The target is a DUF2188 domain-containing protein from Haloferacales, or possibly one domain of it.

Target sequence: MDSNTKIERLVEGAAWAVWVGTHRDGECKAVTADTEKDAREKALDSSEYDEVYHVDGPYQNSEPAHFEFTFYTEHRETVVVEAPNEEYAKESADSERTYRGELIQTTHTDVRRVPKERDD

Starting binder sequence: QKKKKKKREFELKFRSPKSGKEKELEVIIIDSDDDDVLSVIVKPSPPLEPKERSAFFYALLDKLKELQ

Predicted structure:
Amino acid sequence: MDSNTKIERLVEGAAWAVWVGTHRDGECKAVTADTEKDAREKALDSSEYDEVYHVDGPYQNSEPAHFEFTFYTEHRETVVVEAPNEEYAKESADSERTYRGELIQTTHTDVRRVPKERDD
Amino acid sequence: QKKKKKKREFELKFRSPKSGKEKELEVIIIDSDDDDVLSVIVKPSPPLEPKERSAFFYALLDKLKELQ
């Protein structure tokens, strides 16, 4: 199979980036495969390295798709209010919140592929 | 004589989601004996940040399609 045909299969099929070796001494294998397991096996069979340290994919490159990402984030918002006592201060602070506090971290991320719009 | 195994070198630009800046890397593509595998060497070393890998690979696939 010639080189251009390999690239065409990779770009039109299910592509995987299989990173072999270690993060300090390794390389990437661009692999056409139906599953992650198959991609890992093909990458190792073609590699001088003995281990896979990361796999990305599958990348669907011939047909664009919609992916839904949900980020679960922790934010910190500080509000200063003047009030006659703590109970009134709490109510005032709650009403002053913008809910656009400082991002501290992303605690969890979900991703799923969403179907294209249906014809109804 | 010469084997048909090809080596391709090019510069690849992509926008880093970490820094928001455009990064430029040197990429070397080497054919393997497996019809489904290409070796991808990226410079400079060490490898991309984890957050950059997906953006890099999408850019790589787009570049490879362009070079067809």
């Amino acid at each position: 199979m010639d080189s251009n045909t390999k690239i065409e299969r990779l770009v039109e099929g299910a592509a995987w980036a299989v990173w072999v070796g270690t993060h300090r001494d390794g390389e990437c294998k661009a692999v056409t495969a139906d599953t992650e397991k198959d991609a890992r096996e093909k990458a190792l069979d073609s590699s001088e390295y003995d281990e896979v340290y990361h796999v990305d994919g599958p990348y669907q490159n011939s047909e664009p798709a919609h992916f839904e990402f949900t980020f679960y984030t922790e934010h910190r918002e500080t509000v200063v209010v003047e009030a006659p006592n703590e109970e009134y201060a709490k109510e005032s602070a709650d009403s002053e919140r913008t809910y656009r506090g400082e991002l501290i971290q992303t605690t969890h991320t979900d991703v799923r592929r969403v179907p294209k719009e249906r014809d109804d | 004589q010469k084997k048909k195994k090809k080596k391709r070198e090019f510069e690849l630009k992509f926008r880093s989601p970490k820094s928001g800046k455009e990064k430029e890397l040197e990429v070397i593509i080497i054919d393997s004996d497996d019809d489904d595998v290409l070796s991808v060497i990226v410079k400079p070393s060490p490898p991309l940040e984890p957050k950059e890998r997906s953006a890099f690979f999408y850019a790589l696939l787009d570049k490879l399609k362009e070079l067809q």

All structures and binding effects described here are computed rather than measured, and may be mistaken.

## Trial 1: Ser32 and Leu38

The binder receives two replacements, serine 32 to arginine and leucine 38 to arginine. Ser32 hydrogen-bonds through the backbone to target Lys6, while Leu38 rests against that lysine and pairs its backbone with target Ala30. The modelled interface deteriorates sharply, and the binder cannot be placed reliably. Added positive charge near Lys6 may be repelled, although either replacement could be responsible.

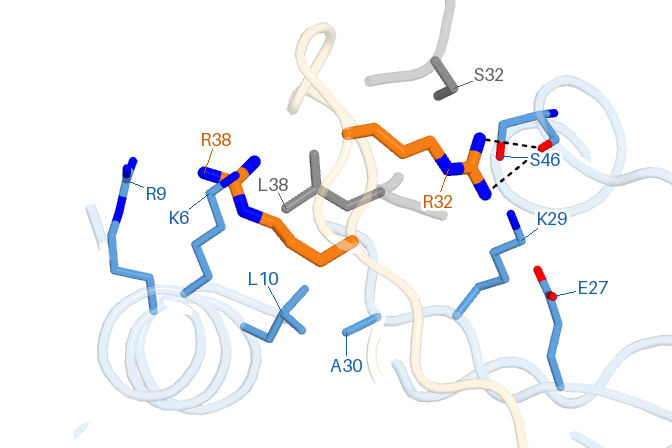
Arginines at binder positions 32 and 38 near target Lys6 and Ala30, with old side chains gray, new ones orange and target residues blue. Dashes in these pictures mark polar contacts in a single prediction; a bond that most other predictions lack is treated as absent in the text.

## Trial 2: Val37 and Phe57

This trial combines valine 37 to serine with phenylalanine 57 to isoleucine. Val37 lies against target Lys29, Val31, Lys42 and Ser46, and Phe57 against Ala15, Trp16, Ala17, Ala30 and Tyr59. A large deterioration of the modelled interface follows, leaving no dependable binding arrangement. Both replacements shrink a well-surrounded hydrophobic side chain, so lost packing is a plausible cause.

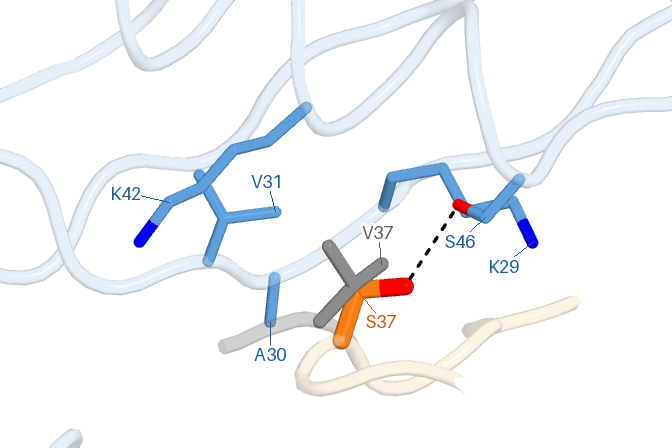
Valine 37 to serine, with target Lys29, Val31, Lys42 and Ser46.

## Trial 3: Asp36 and Phe57

Phenylalanine 57 to isoleucine, which removes the ring beside target Trp16 and Tyr59, now accompanies aspartate 36 to tyrosine. Asp36 forms salt bridges with target Arg9 and Lys42 and a backbone hydrogen bond with target Thr32. The modelled interface deteriorates severely, and the binder's position becomes uncertain. Tyrosine cannot supply the negative charge these bridges need, but the isoleucine may also contribute.

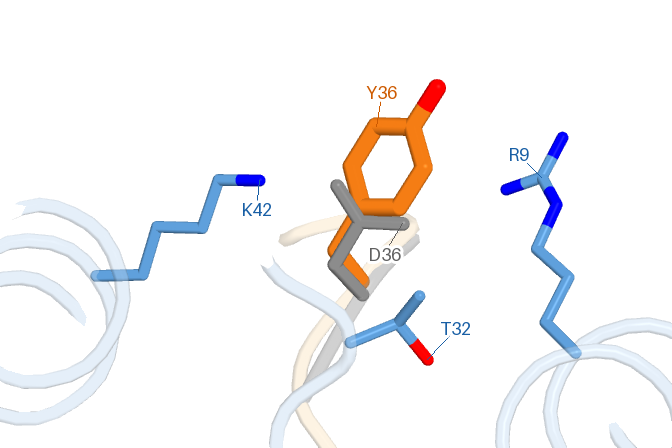
Aspartate 36 to tyrosine, with target Arg9, Thr32 and Lys42.

## Trial 4: Tyr58

The single replacement is tyrosine 58 to arginine, in the binder's helix, where the ring leans on target Tyr59. The modelled interface improves, and this variant becomes the best design so far. Arg58 touches the same tyrosine. Arginine can interact favorably with aromatic rings, but the contacts alone do not explain the gain.

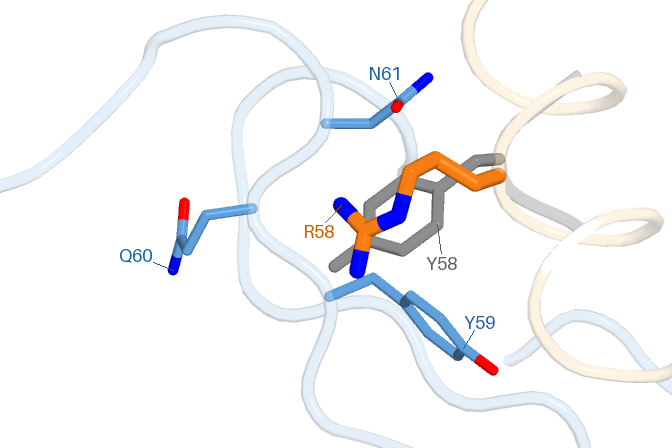
Tyrosine 58 to arginine, with target Tyr59, Gln60 and Asn61.

## Trial 5: Asp36 and Leu64

Aspartate 36 to leucine is paired with leucine 64 to alanine. Asp36 bridges to target Arg9 and Lys42, and Leu64 meets target Ile7. Relative to the best design so far, the modelled interface deteriorates greatly, with no trustworthy placement of the binder. Losing the charge, the hydrophobic bulk or both could account for this.

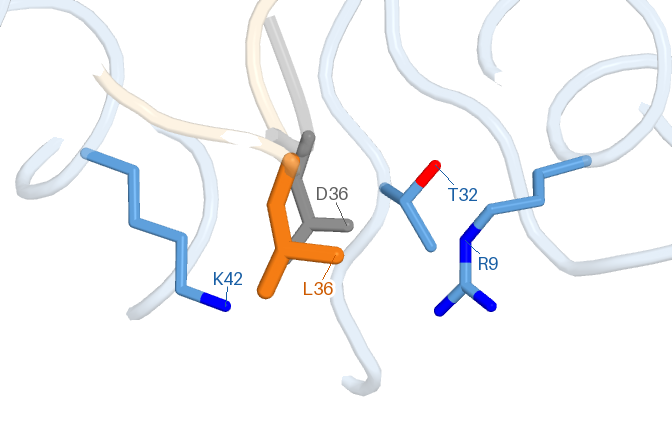
Aspartate 36 to leucine, with target Arg9, Thr32 and Lys42.

## Trial 6: Ser39 and Gln68

Here the replacements are serine 39 to alanine and glutamine 68 to arginine. Ser39 hydrogen-bonds to target Lys29, and the terminal Gln68 lies against target Ile7. Together they cause the modelled interface to deteriorate. Arg68 forms salt bridges with target Glu8 and Glu12 and touches Val11, whereas Ala39 only grazes Cys28 and Lys29. The new bridges may not compensate for the contacts surrendered at both positions.

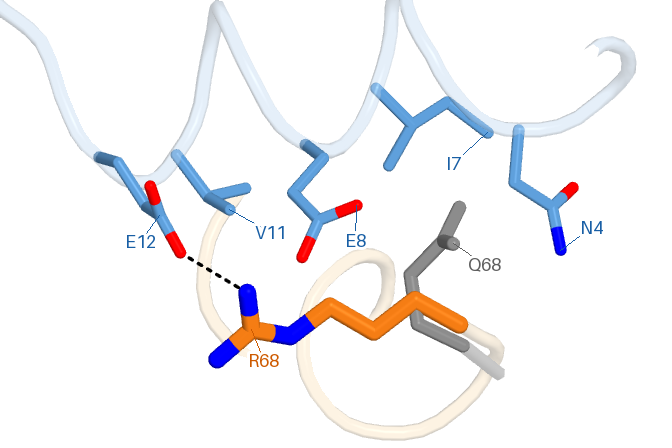
Glutamine 68 to arginine, with target Ile7, Glu8, Val11 and Glu12.

## Trial 7: Leu61

Leucine 61 to phenylalanine alters a helix residue seated among target Leu10, Ala15 and Tyr59. The modelled interface deteriorates markedly. Phe61 keeps Ala15 and Tyr59 but exchanges Leu10 for Val11 and Gln60, while binder Lys6 and Asp31 lose contact with target Ser3. The larger ring probably fits poorly and shifts the binder.

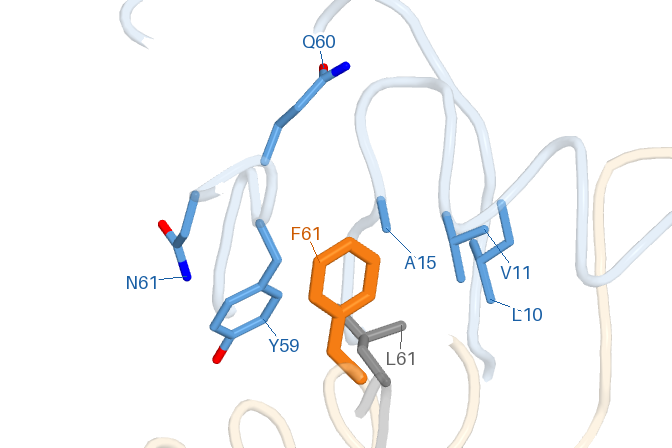
Leucine 61 to phenylalanine, with target Leu10, Val11, Ala15 and Tyr59.

## Trial 8: Ser39 and Arg58

Serine 39 to tryptophan comes with arginine 58 to threonine, affecting the hydrogen bond to target Lys29 and the contact with target Tyr59. The result is a deterioration of the modelled interface. Trp39 lies against target Glu27 and Lys29 and hydrogen-bonds to the glutamate, but Thr58 scarcely reaches Tyr59. Threonine may be too short, though the tryptophan's effect cannot be separated.

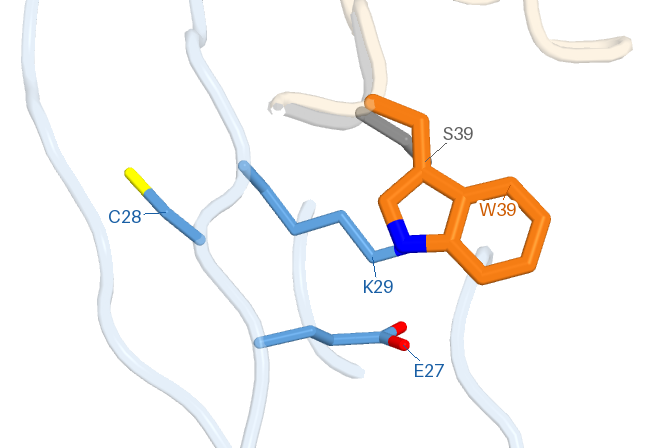
Serine 39 to tryptophan, with target Glu27, Cys28 and Lys29.

## Trial 9: Leu64

Leucine 64 to valine shortens the side chain facing target Ile7. The modelled interface deteriorates substantially. Val64 still touches Ile7, but binder Leu61 loses target Ala15, and binder Lys6 and Asp31 lose target Ser3. Valine's shorter reach and weaker preference for helices may disturb how the binder sits.

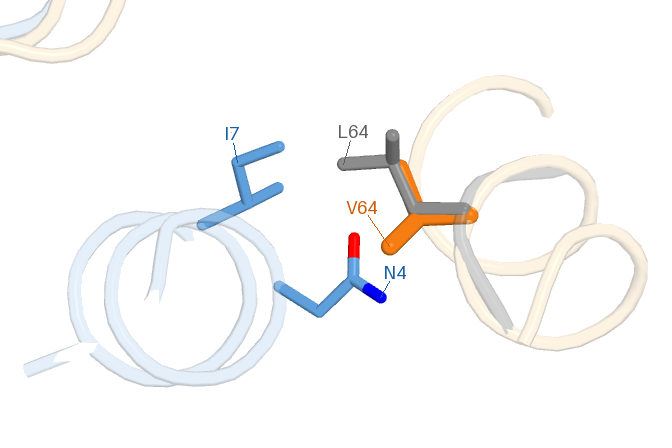
Leucine 64 to valine near target Asn4 and Ile7, with the old binder laid onto the new pose.

## Trial 10: Leu48 and Gln68

Leucine 48 to phenylalanine and glutamine 68 to isoleucine change residues touching target Trp19 and Ile7, respectively. The modelled interface is essentially unchanged, and neither replacement is kept. Phe48 stays against Trp19, while Ile68 contacts target Asn4, Ile7 and Glu8. Both positions seem tolerant, unless opposing effects cancel.

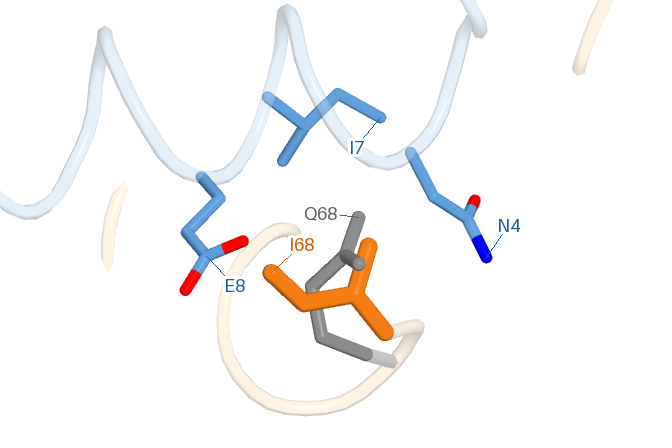
Glutamine 68 to isoleucine, with target Asn4, Ile7 and Glu8.

## Trial 11: Ser39

Serine 39 to threonine adds a methyl group to the strand residue that hydrogen-bonds to target Lys29. The modelled interface holds steady, so serine stays. Thr39 preserves that bond and also touches target Glu27. The shared hydroxyl probably makes the two residues interchangeable.

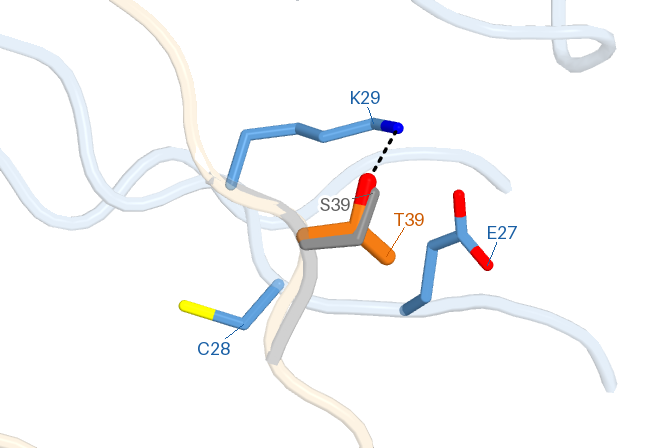
Serine 39 to threonine, with target Glu27, Cys28 and Lys29.

## Trial 12: Ser32 and Asp62

The binder takes serine 32 to threonine and aspartate 62 to arginine. Ser32 makes a backbone hydrogen bond to target Lys6, whereas Asp62 has no persistent target contact. With this pair the modelled interface improves, and both replacements are carried forward. Binder Thr32 retains the bond and reaches target Ser46, while Arg62 also lacks a stable partner. The extra packing may help, but an indirect effect of the charge reversal is also possible.

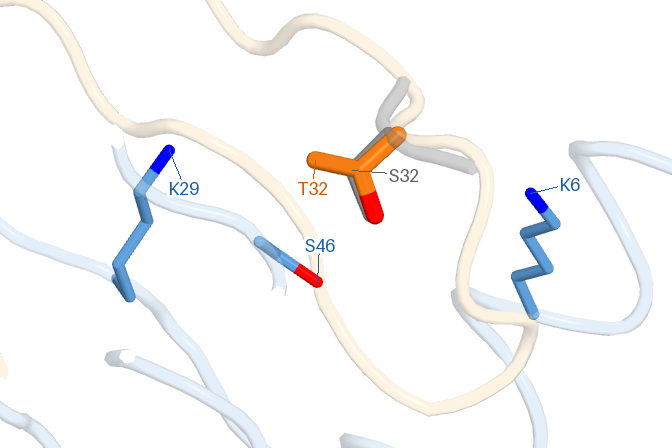
Serine 32 to threonine, with target Lys6, Lys29 and Ser46.

## Trial 13: Ser19

Serine 19 to threonine concerns a binder loop residue without lasting target contact. No appreciable change appears in the modelled interface, and the replacement is dropped. Thr19 likewise stays clear of the target, which probably explains the indifference.

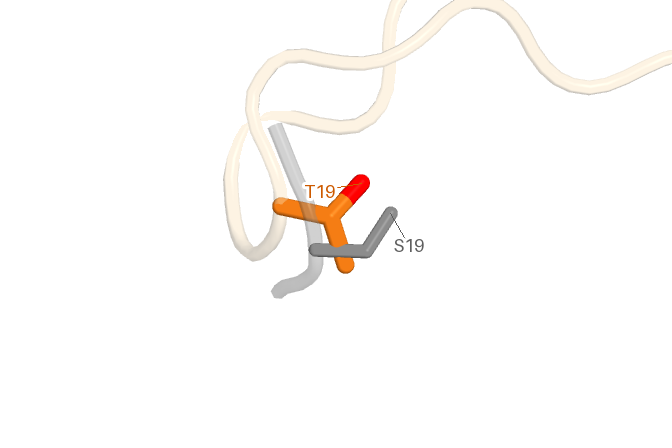
Serine 19 to threonine, with no target residue near enough to draw.

## Trial 14: Glu49

Glutamate 49 to lysine reverses the charge of a loop residue that does not consistently touch the target. The modelled interface remains much the same, and glutamate is retained. Lys49 finds no partner either, suggesting that charge matters little here.

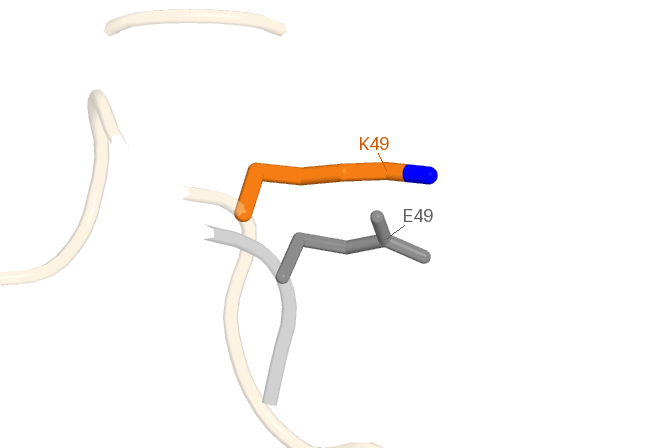
Glutamate 49 to lysine, with no target residue near enough to draw.

## Trial 15: Val37 and Phe57

Valine 37 to leucine is combined with phenylalanine 57 to tryptophan. Val37 sits against target Lys29, Val31, Lys42 and Ser46, and Phe57 against Trp16, Ala17, Ala30 and Tyr59. The modelled interface deteriorates steeply, and no credible docked arrangement emerges. Since smaller residues also fared badly in trial 2, at least one of these sites probably demands a close fit.

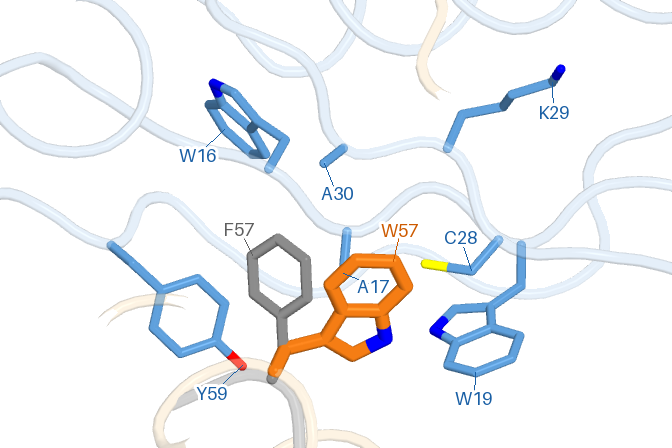
Phenylalanine 57 to tryptophan near target Trp16, Ala17, Ala30 and Tyr59, with the variant laid onto the earlier design's pose.

## Trial 16: Lys7 and Ile29

Lysine 7 to leucine and isoleucine 29 to valine affect binder strand residues that lack regular target contacts. The modelled interface improves, and both are adopted. Leu7 now touches target Ser3, while Val29 remains out of contact. Binder Asp31 trades its hydrogen bond to Ser3 for a salt bridge with target Lys6, Val37 gains a backbone hydrogen bond to that lysine, and Phe56 meets target Trp19. A subtle repositioning may explain the gain, though neither replacement is tested alone.

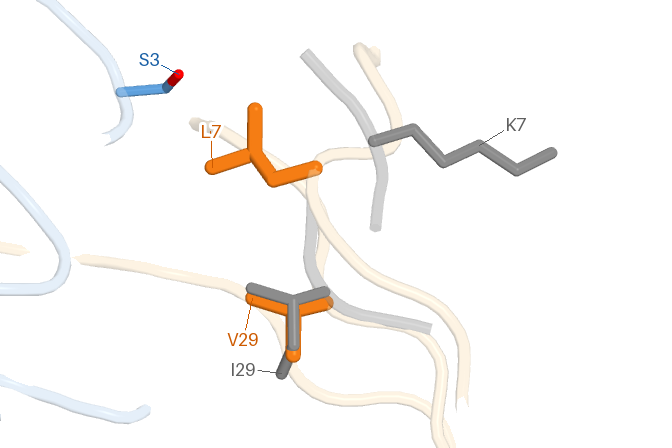
Lysine 7 to leucine and isoleucine 29 to valine, with target Ser3.

## The final design and what the predictions favor

The best design overall carries Leu7, Val29, Thr32, Arg58 and Arg62, and its modelled interface is greatly improved over the start.

Final binder sequence: QKKKKKLREFELKFRSPKSGKEKELEVIVIDTDDDDVLSVIVKPSPPLEPKERSAFFRALLRKLKELQ

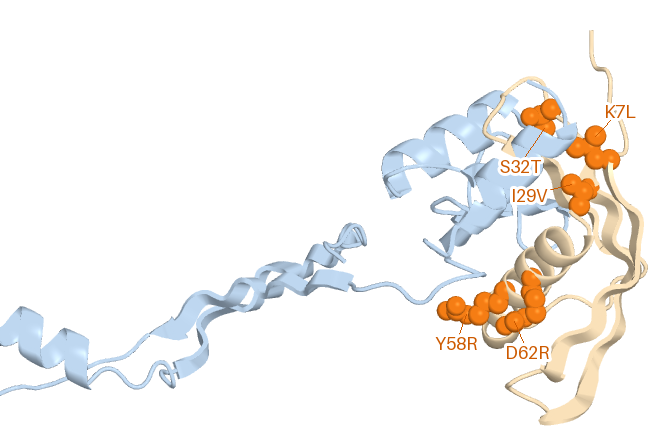
The final complex, with the target pale blue, the binder pale orange and side chains that differ from the start as orange spheres.

The predictions favor a binder strand that pairs through Leu38 and Val40 with target Ala30 and Cys28, with valine at position 37 and a small hydroxyl-bearing residue at 39. Before this strand, aspartates at 31 and 36 complement target Lys6, Arg9 and Lys42, and threonine suits position 32. The binder's helix supplies hydrophobic packing: Phe57 by target Trp16 and Ala30, Leu61 by Leu10 and Ala15, and Leu64 by Ile7. Beside target Tyr59, arginine is preferred to tyrosine at binder position 58.

Single replacements argue most directly against phenylalanine at 61 and valine at 64. Paired replacements also caution against neutralizing Asp36, resizing Val37 or Phe57, and placing arginines near target Lys6.